Biochemist: What is the target, and where does the binder sit?

Structural biologist: It is a Pandoraea beta-hexosaminidase, possibly just one domain. The binder, a nanobody, lies across several strands and their neighboring loops. Every structure and outcome here is computed rather than measured.

Biochemist: Numbering runs sequentially along each chain, with no antibody scheme.

The target is: MTKPFILPGPDRDQRSDTISLMSTTSYDPAAPRPTTPLLIGKYVVYRKPLAGTPLTVYMIMFGNVVAGTQVSLPTKADCDTATKRHRAALEARAAEQAARDAQIAERDAKRKEAMDKRKAANAARAKVAA

The starting nanobody, our first parent, is: QVQLVESGGGSVQPGGSLRLSCVVSGYTLNDLVIGWFRQVPGKGLEWVSGIIERLDVRYYADSVKGRFTISQDNAKNTVYLQMNSLKPEDTAMYYCAADRIEDLYPGPFQYWGKGTQVTVSS

Computed backbone of the complex, before any changes:
């Protein structure tokens, strides 16, 4: 039995036993694969049983990203709702970024305009002195 | 690194109360499932209660339902286990454990505290 720490914990597989310290390799690609996914209509759903408990976490996938999470077996309607909400959130985030970019561009344009106005004023002053 | 620190254990008489605390650092508490487990020497580890605050889920082993209450304070990054009507059978080392909600790897809870002793005796 191994654990990521030297402290007592549940008896798991060999990789959790020997060293009880947290490792920077906790995302090791050699780690055991996820459970076999469920197919609910066109949706891929991963199950994460929480060892030692009666709970299972279900992750509804949209491509390579988790679009929704719940503790009950998803219906097709749950999957439809999760992916629709996920897509809407992505669109909202993109709109917010575009708005921020536009604000920065406007500020930079105002700065350039003020600089150009100062240059023109300096050139006019020099011309009059002549 | 996720770190879990339990506190609040001690000795009480049967029928008494204790509140355990689990302070979590190194990760957003809302992205974790937090569980309380207990172990009596010479016996296996027993799950007691769990919380997934983001999903509004609180769950209890049958042996503690109605007596124990799990809760979470995100401002303090702390999970609590309120233990009422304590019995001698509740005597154990209590551990706080955490796992990431959206980690695709099945297996034991990934992060564990050092434990806090609860003793219920006359």
């Amino acid at each position: 039995m191994t654990k990521p720490f030297i402290l007592p914990g549940p008896d798991r597989d060999q990789r959790s036993d020997t060293i009880s310290l947290m490792s920077t390799t906790s995302y090791d690609p050699a780690a055991p694969r996820p459970t076999t996914p469920l197919l609910i209509g066109k949706y891929v759903v991963y199950r994460k049983p929480l060892a030692g408990t009666p709970l299972t976490v279900y992750m509804i996938m949209f491509g390579n990203v988790v679009a929704g999470t719940q503790v009950s077996l998803p219906t097709k309607a749950d999957c439809d709702t999760a992916t629709k909400r996920h897509r809407a959130a992505l669109e909202a985030r993109a709109a917010e970024q575009a708005a921020r970019d536009a604000q920065i561009a406007e500020r930079d344009a105002k700065r350039k305009e003020a600089m150009d106005k100062r240059k023109a004023a300096n050139a006019a002053r020099a011309k009059v002195a002549a | 690194q996720v770190q879990l620190v339990e506190s609040g254990g001690g000795s009480v008489q049967p029928g008494g109360s204790l509140r355990l605390s689990c302070v979590v650092s190194g990760y957003t508490l809302n992205d974790l499932v937090i569980g309380w487990f207990r172990q009596v020497p010479g016996k296996g580890l027993e799950w007691v209660s769990g919380i997934i605050e983001r999903l509004d889920v609180r769950y209890y082993a049958d042996s503690v339902k109605g007596r124990f209450t799990i809760s979470q304070d995100n401002a303090k990054n702390t999970v609590y286990l309120q233990m009422n009507s304590l019995k001698p059978e509740d005597t154990a080392m209590y551990y706080c454990a955490a796992d990431r909600i959206e980690d695709l790897y099945p297996g034991p809870f990934q992060y564990w505290g050092k434990g806090t002793q609860v003793t219920v005796s006359s």

What do E102D and Y105R do in its third binding loop, CDR3?

Structural biologist: Predicted affinity falls. In the parent, E102 touches target V66 and hydrogen-bonds to target T69, while Y105 lies along target A31 to P34. The shorter aspartate may not reach T69, but the mutant has no reliable pose, and the two effects can't be separated.

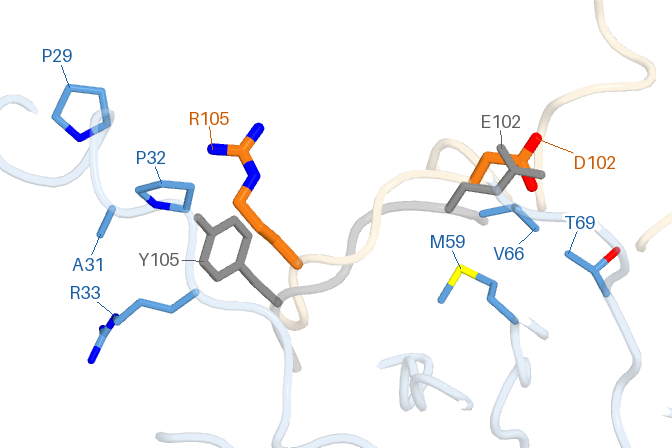
E102D and Y105R, with old side chains gray and new ones orange, are shown with target residues including P32, V66 and T69 in blue. These views use one predicted model apiece and draw its polar contacts as dashes; a bond that most other predictions lack is treated as absent in the text.

Biochemist: What about V33P in CDR1 with I101V in CDR3?

Structural biologist: That mutant comes out far behind in the prediction, with no dependable placement. Binder V33 rests against target L50, while I101 only grazes the target strands. Proline may distort the backbone supporting that hydrophobic contact, though trimming I101 could also matter.

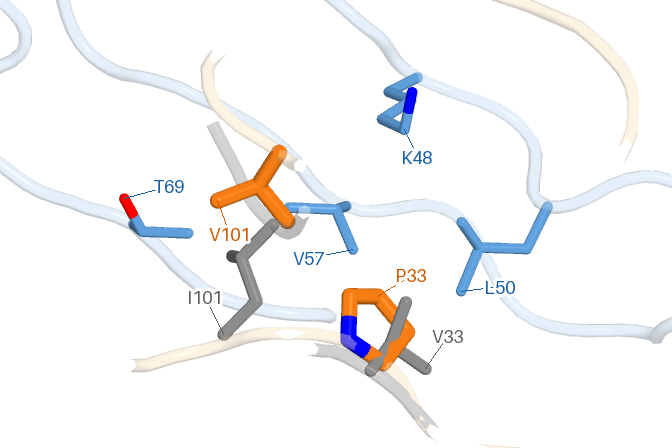
V33P and I101V are laid onto the parent's pose beside target K48, L50, V57 and T69.

Biochemist: And Y105G with P106S?

Structural biologist: Computed binding goes down sharply. Together, the parent's two rings cover target A31 to T35. The mutant's pose is uncertain, but glycine and serine plausibly both remove packing surface and loosen CDR3.

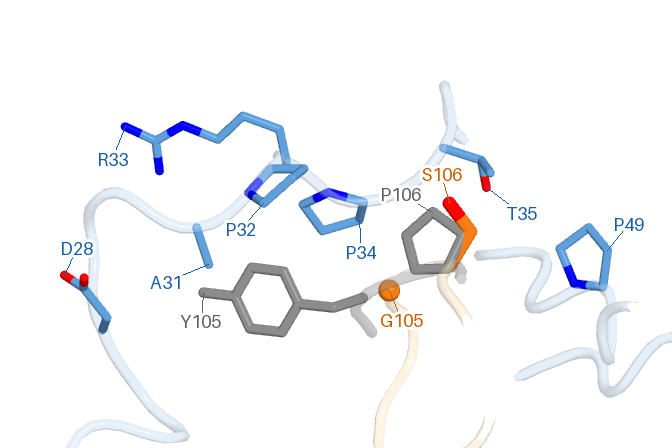
Y105G and P106S are overlaid on the parent's pose with target A31 through T35.

Biochemist: Farther along CDR3, how do G107M and Q110L fare?

Structural biologist: They are predicted to destabilize the complex. G107 only brushes target A51, as Q110 does target R12, and the mutant can't be placed reliably, so contacts explain little. Perhaps the loop needs a backbone shape that glycine adopts easily.

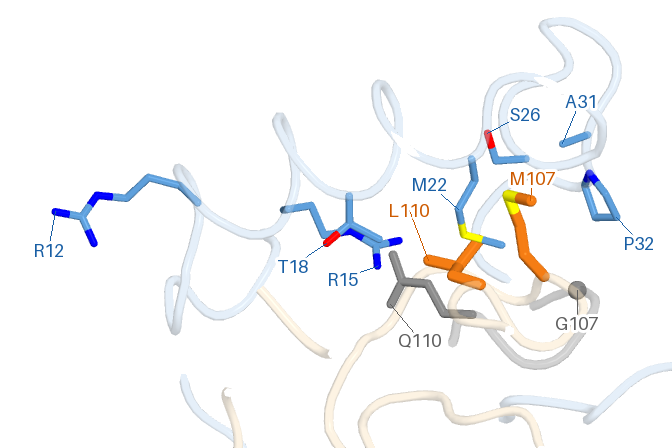
G107M and Q110L appear with target residues including R12, R15 and M22.

Biochemist: What happens with L104D and P106G?

Structural biologist: Predicted affinity falls steeply, and no clear pose emerges. Binder L104 nestles among target P34, Y46 and M59, with P106 against target P34 and T35. Aspartate probably pays heavily to shed water in that largely nonpolar patch, while glycine gives up proline's rigidity.

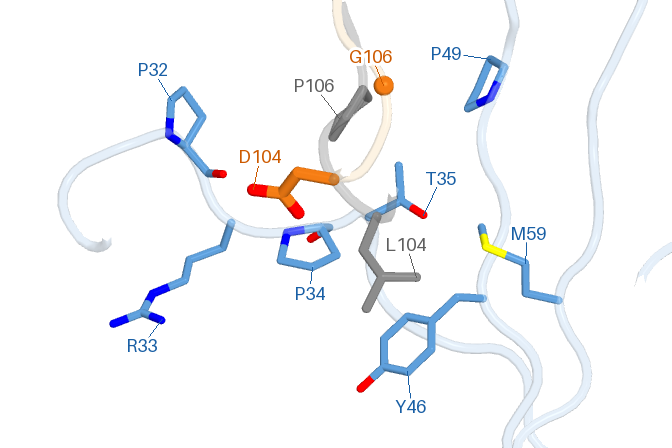
L104D and P106G are laid onto the parent's pose near target P34, T35, Y46 and M59.

Biochemist: And D99H with P106F, both in CDR3?

Structural biologist: The pair comes out behind in the prediction. Histidine removes the negative charge that D99 pairs with target K48, and phenylalanine may fit poorly where proline meets target P34 and T35. Without a trustworthy pose, either explanation is tentative.

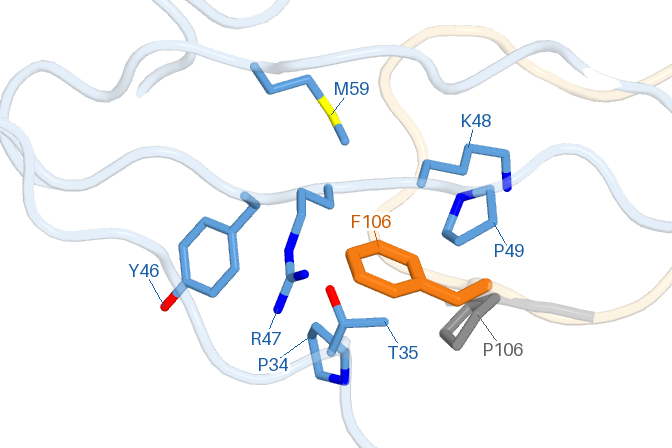
P106F is overlaid on the parent's pose with target residues including P34, T35 and Y46.

Biochemist: What about Y59K in CDR2 with L104I?

Structural biologist: Predicted affinity rises, and this mutant becomes the parent. Binder K59 keeps tyrosine's contact with target L55 but loses target P54. I104, still hydrophobic, retains target P34, Y46 and M59. The pose shifts, and binder D103 gains a salt bridge to target K48. That may explain the gain, though neither substitution can be credited alone.

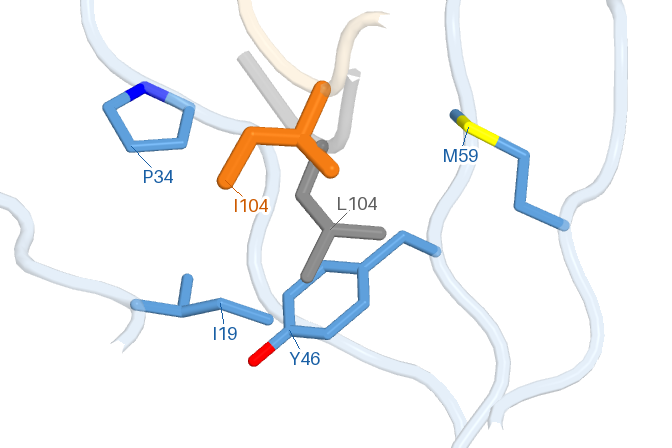
L104I is shown with target I19, P34, Y46 and M59.

Biochemist: How does R54K in CDR2 do with D103K?

Structural biologist: Computed binding goes down. Position 54 loses a glancing contact with target T69. K103 keeps a backbone hydrogen bond to target K48 but forfeits aspartate's salt bridges to target R12 and K48. In the shifted pose, binder I101 gains a backbone hydrogen bond to that lysine, while D99 loses its bridge to it. Reversing a charge beside basic residues is the likely cost.

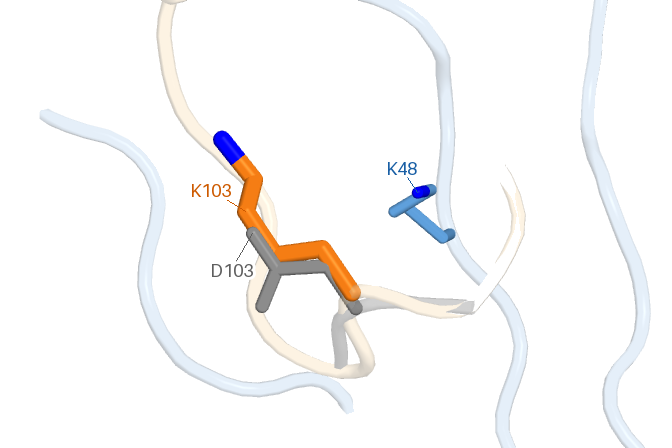
D103K is shown beside target K48, with the parent laid onto the new pose.

Biochemist: Suppose D103K comes with D99L instead?

Structural biologist: That is predicted to destabilize the complex greatly, leaving no credible pose. Both parent aspartates pair with target R12 and K48. Removing both acids and adding lysine probably turns attraction into repulsion.

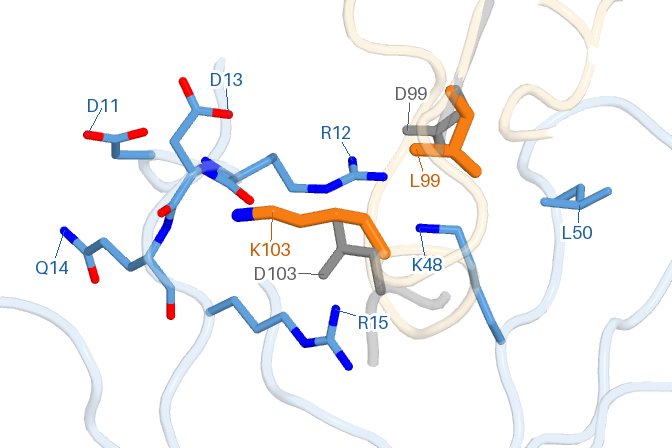
D99L and D103K are laid onto the parent's pose near target R12, K48 and L50.

Biochemist: What do I104R and P108E do?

Structural biologist: Computed binding goes up, and both are carried forward. R104 packs against target Y46 and makes backbone hydrogen bonds with target T35, giving up isoleucine's contacts with target P34 and M59. E108 loses proline's backbone hydrogen bond to target R12 and just skims target A51.

Elsewhere, binder G107 gains backbone-to-backbone hydrogen bonds with target P49 and A51, and E102 reaches target M59. D103 loses its backbone bond to target K48, and P106 leaves target P34. The new backbone pairing may outweigh those losses.

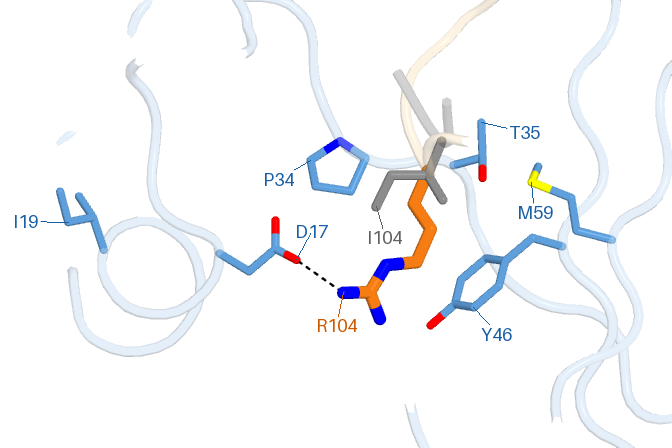
I104R appears with target residues including P34, T35, Y46 and M59.

Biochemist: And Y105R with F109W, also in CDR3?

Structural biologist: This mutant comes out ahead in the prediction and becomes the parent. W109 keeps phenylalanine's packing against target L50 and T53, adds target A51, and hydrogen-bonds to that residue's backbone, which phenylalanine's ring cannot do. R105 gives up target P32 to P34 and only grazes target K48.

As the pose shifts, R104 trades its bonds with target T35 for one to target Y46, D103 regains its backbone bond to target K48, and E102 leaves target M59. Tryptophan is a plausible source of the gain, but no mutant isolates it.

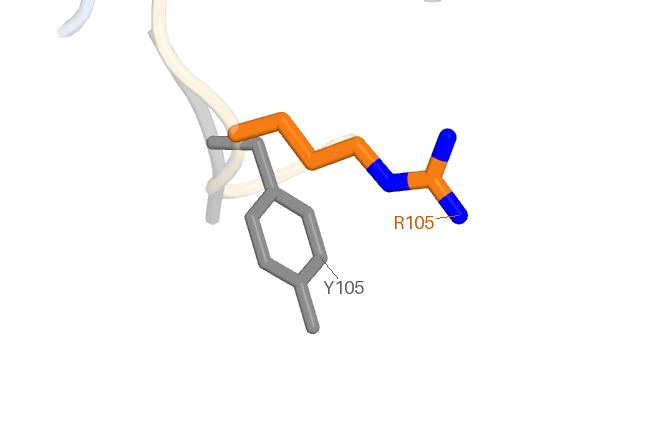
Y105R is shown with the parent laid onto the new pose and no target residue close enough to draw.

Biochemist: What about D99W with R104G?

Structural biologist: Predicted affinity falls a long way, and the pose is unresolved. Tryptophan cannot replace D99's salt bridge to target K48 and may crowd the site. Glycine removes the side chain that lies against target Y46.

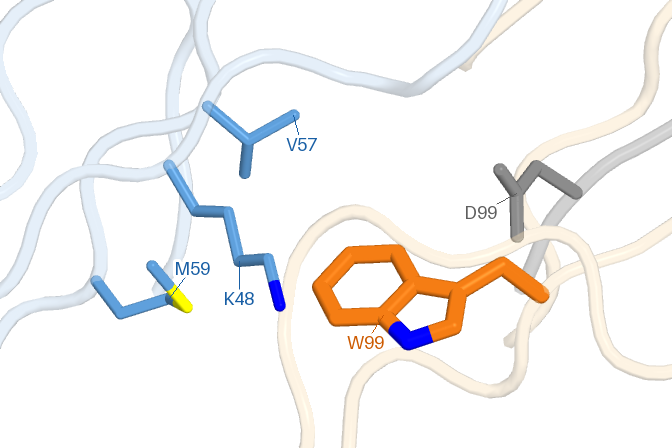
D99W is shown with target K48, V57 and M59.

Biochemist: And D103G with W109G?

Structural biologist: Computed binding goes far down, with no convincing pose. D103's hydrogen bond to target K48 uses backbone, which glycine could in principle supply. Nothing replaces W109's ring against target L50, A51 and T53, so I suspect that loss, perhaps compounded by a floppier loop.

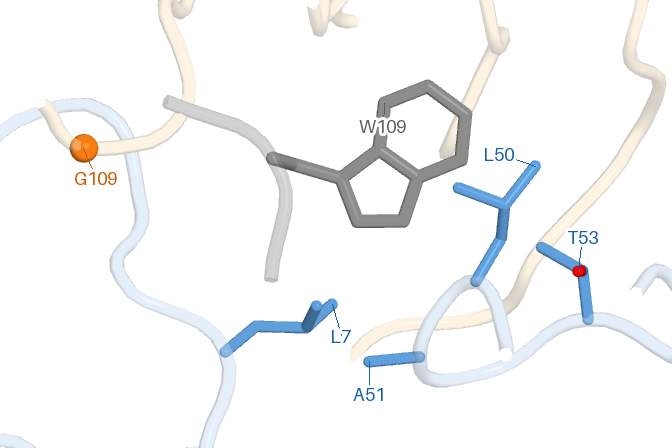
W109G is overlaid on the parent's pose with target L7, L50, A51 and T53.

Biochemist: How do R104K and G107F fare?

Structural biologist: They are predicted to destabilize the complex severely. K104 touches target Y46, M59 and M61 but lacks arginine's hydrogen bond to Y46. F107 spreads over target K48 to A51 but loses glycine's backbone pairing with A51. The pose shifts: binder R54 replaces E102 in bonding to target T69, and P106 meets target R33 and P34. The added packing apparently cannot make up for the disturbed hydrogen bonds.

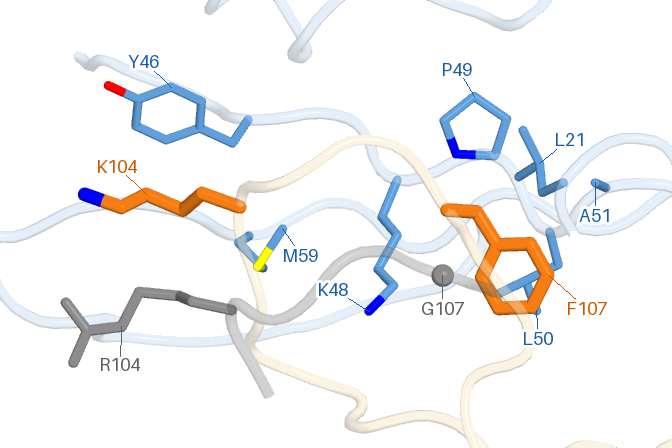
R104K and G107F appear with target residues including Y46, K48, A51 and M59.

Biochemist: What about R100H with D103S?

Structural biologist: Predicted affinity is essentially unchanged, so the parent stays. Both CDR3 positions keep their backbone hydrogen bonds to target K48, which may explain the tolerance. Binder D99 loses its salt bridge to that lysine, suggesting the bridge is dispensable here.

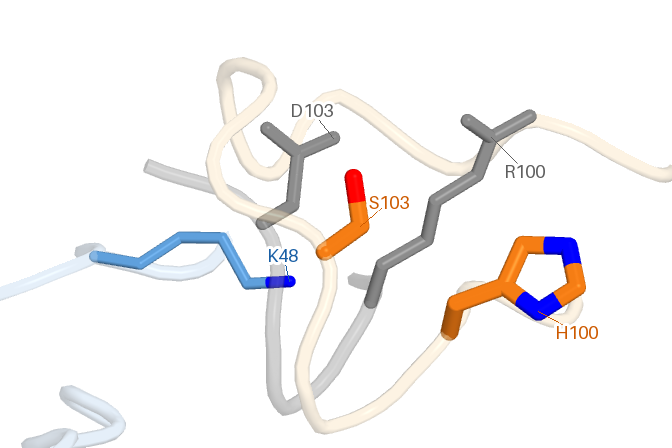
R100H and D103S are shown beside target K48.

Biochemist: Which design is best overall?

Structural biologist: The one carrying Y59K, L104R, Y105R, P108E and F109W. It comes out far ahead of the start in the prediction, with moderate confidence in its interface.

Its sequence is: QVQLVESGGGSVQPGGSLRLSCVVSGYTLNDLVIGWFRQVPGKGLEWVSGIIERLDVRKYADSVKGRFTISQDNAKNTVYLQMNSLKPEDTAMYYCAADRIEDRRPGEWQYWGKGTQVTVSS

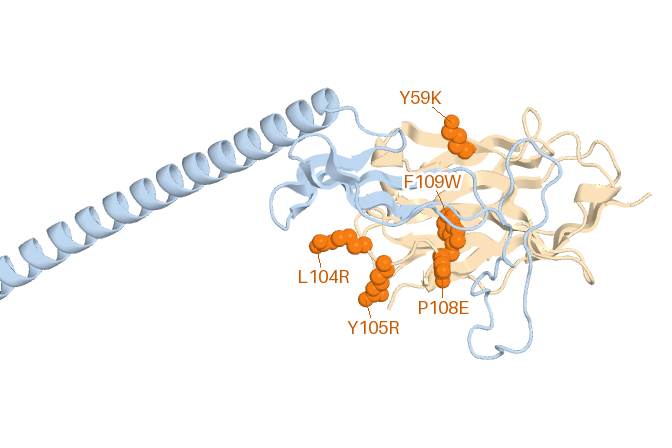
The whole final complex shows the target in pale blue, the binder in pale orange and the substituted side chains as orange spheres.

Biochemist: So what does this target want from a binder?

Structural biologist: The predictions favor a CDR3 that combines packing with hydrogen bonds: tryptophan at 109 against target L50, A51 and T53, glycine at 107 pairing with the target backbone, arginine at 104 on target Y46, and glutamate at 102 reaching target T69. Around target K48, they favor backbone bonds from binder 100 and 103, with aspartate retained at 99. Outside CDR3, nonpolar side chains provide modelled support: V33 on target L50, and the unvaried framework residues W47 on target T53 and P54 and L45 on target L7 and I19.

They disfavor lysine at 103, bulk at 99 or 107, aspartate at 104, proline at 33, and glycine in place of CDR3's packing side chains. Since the substitutions come in pairs, each individual preference remains an inference.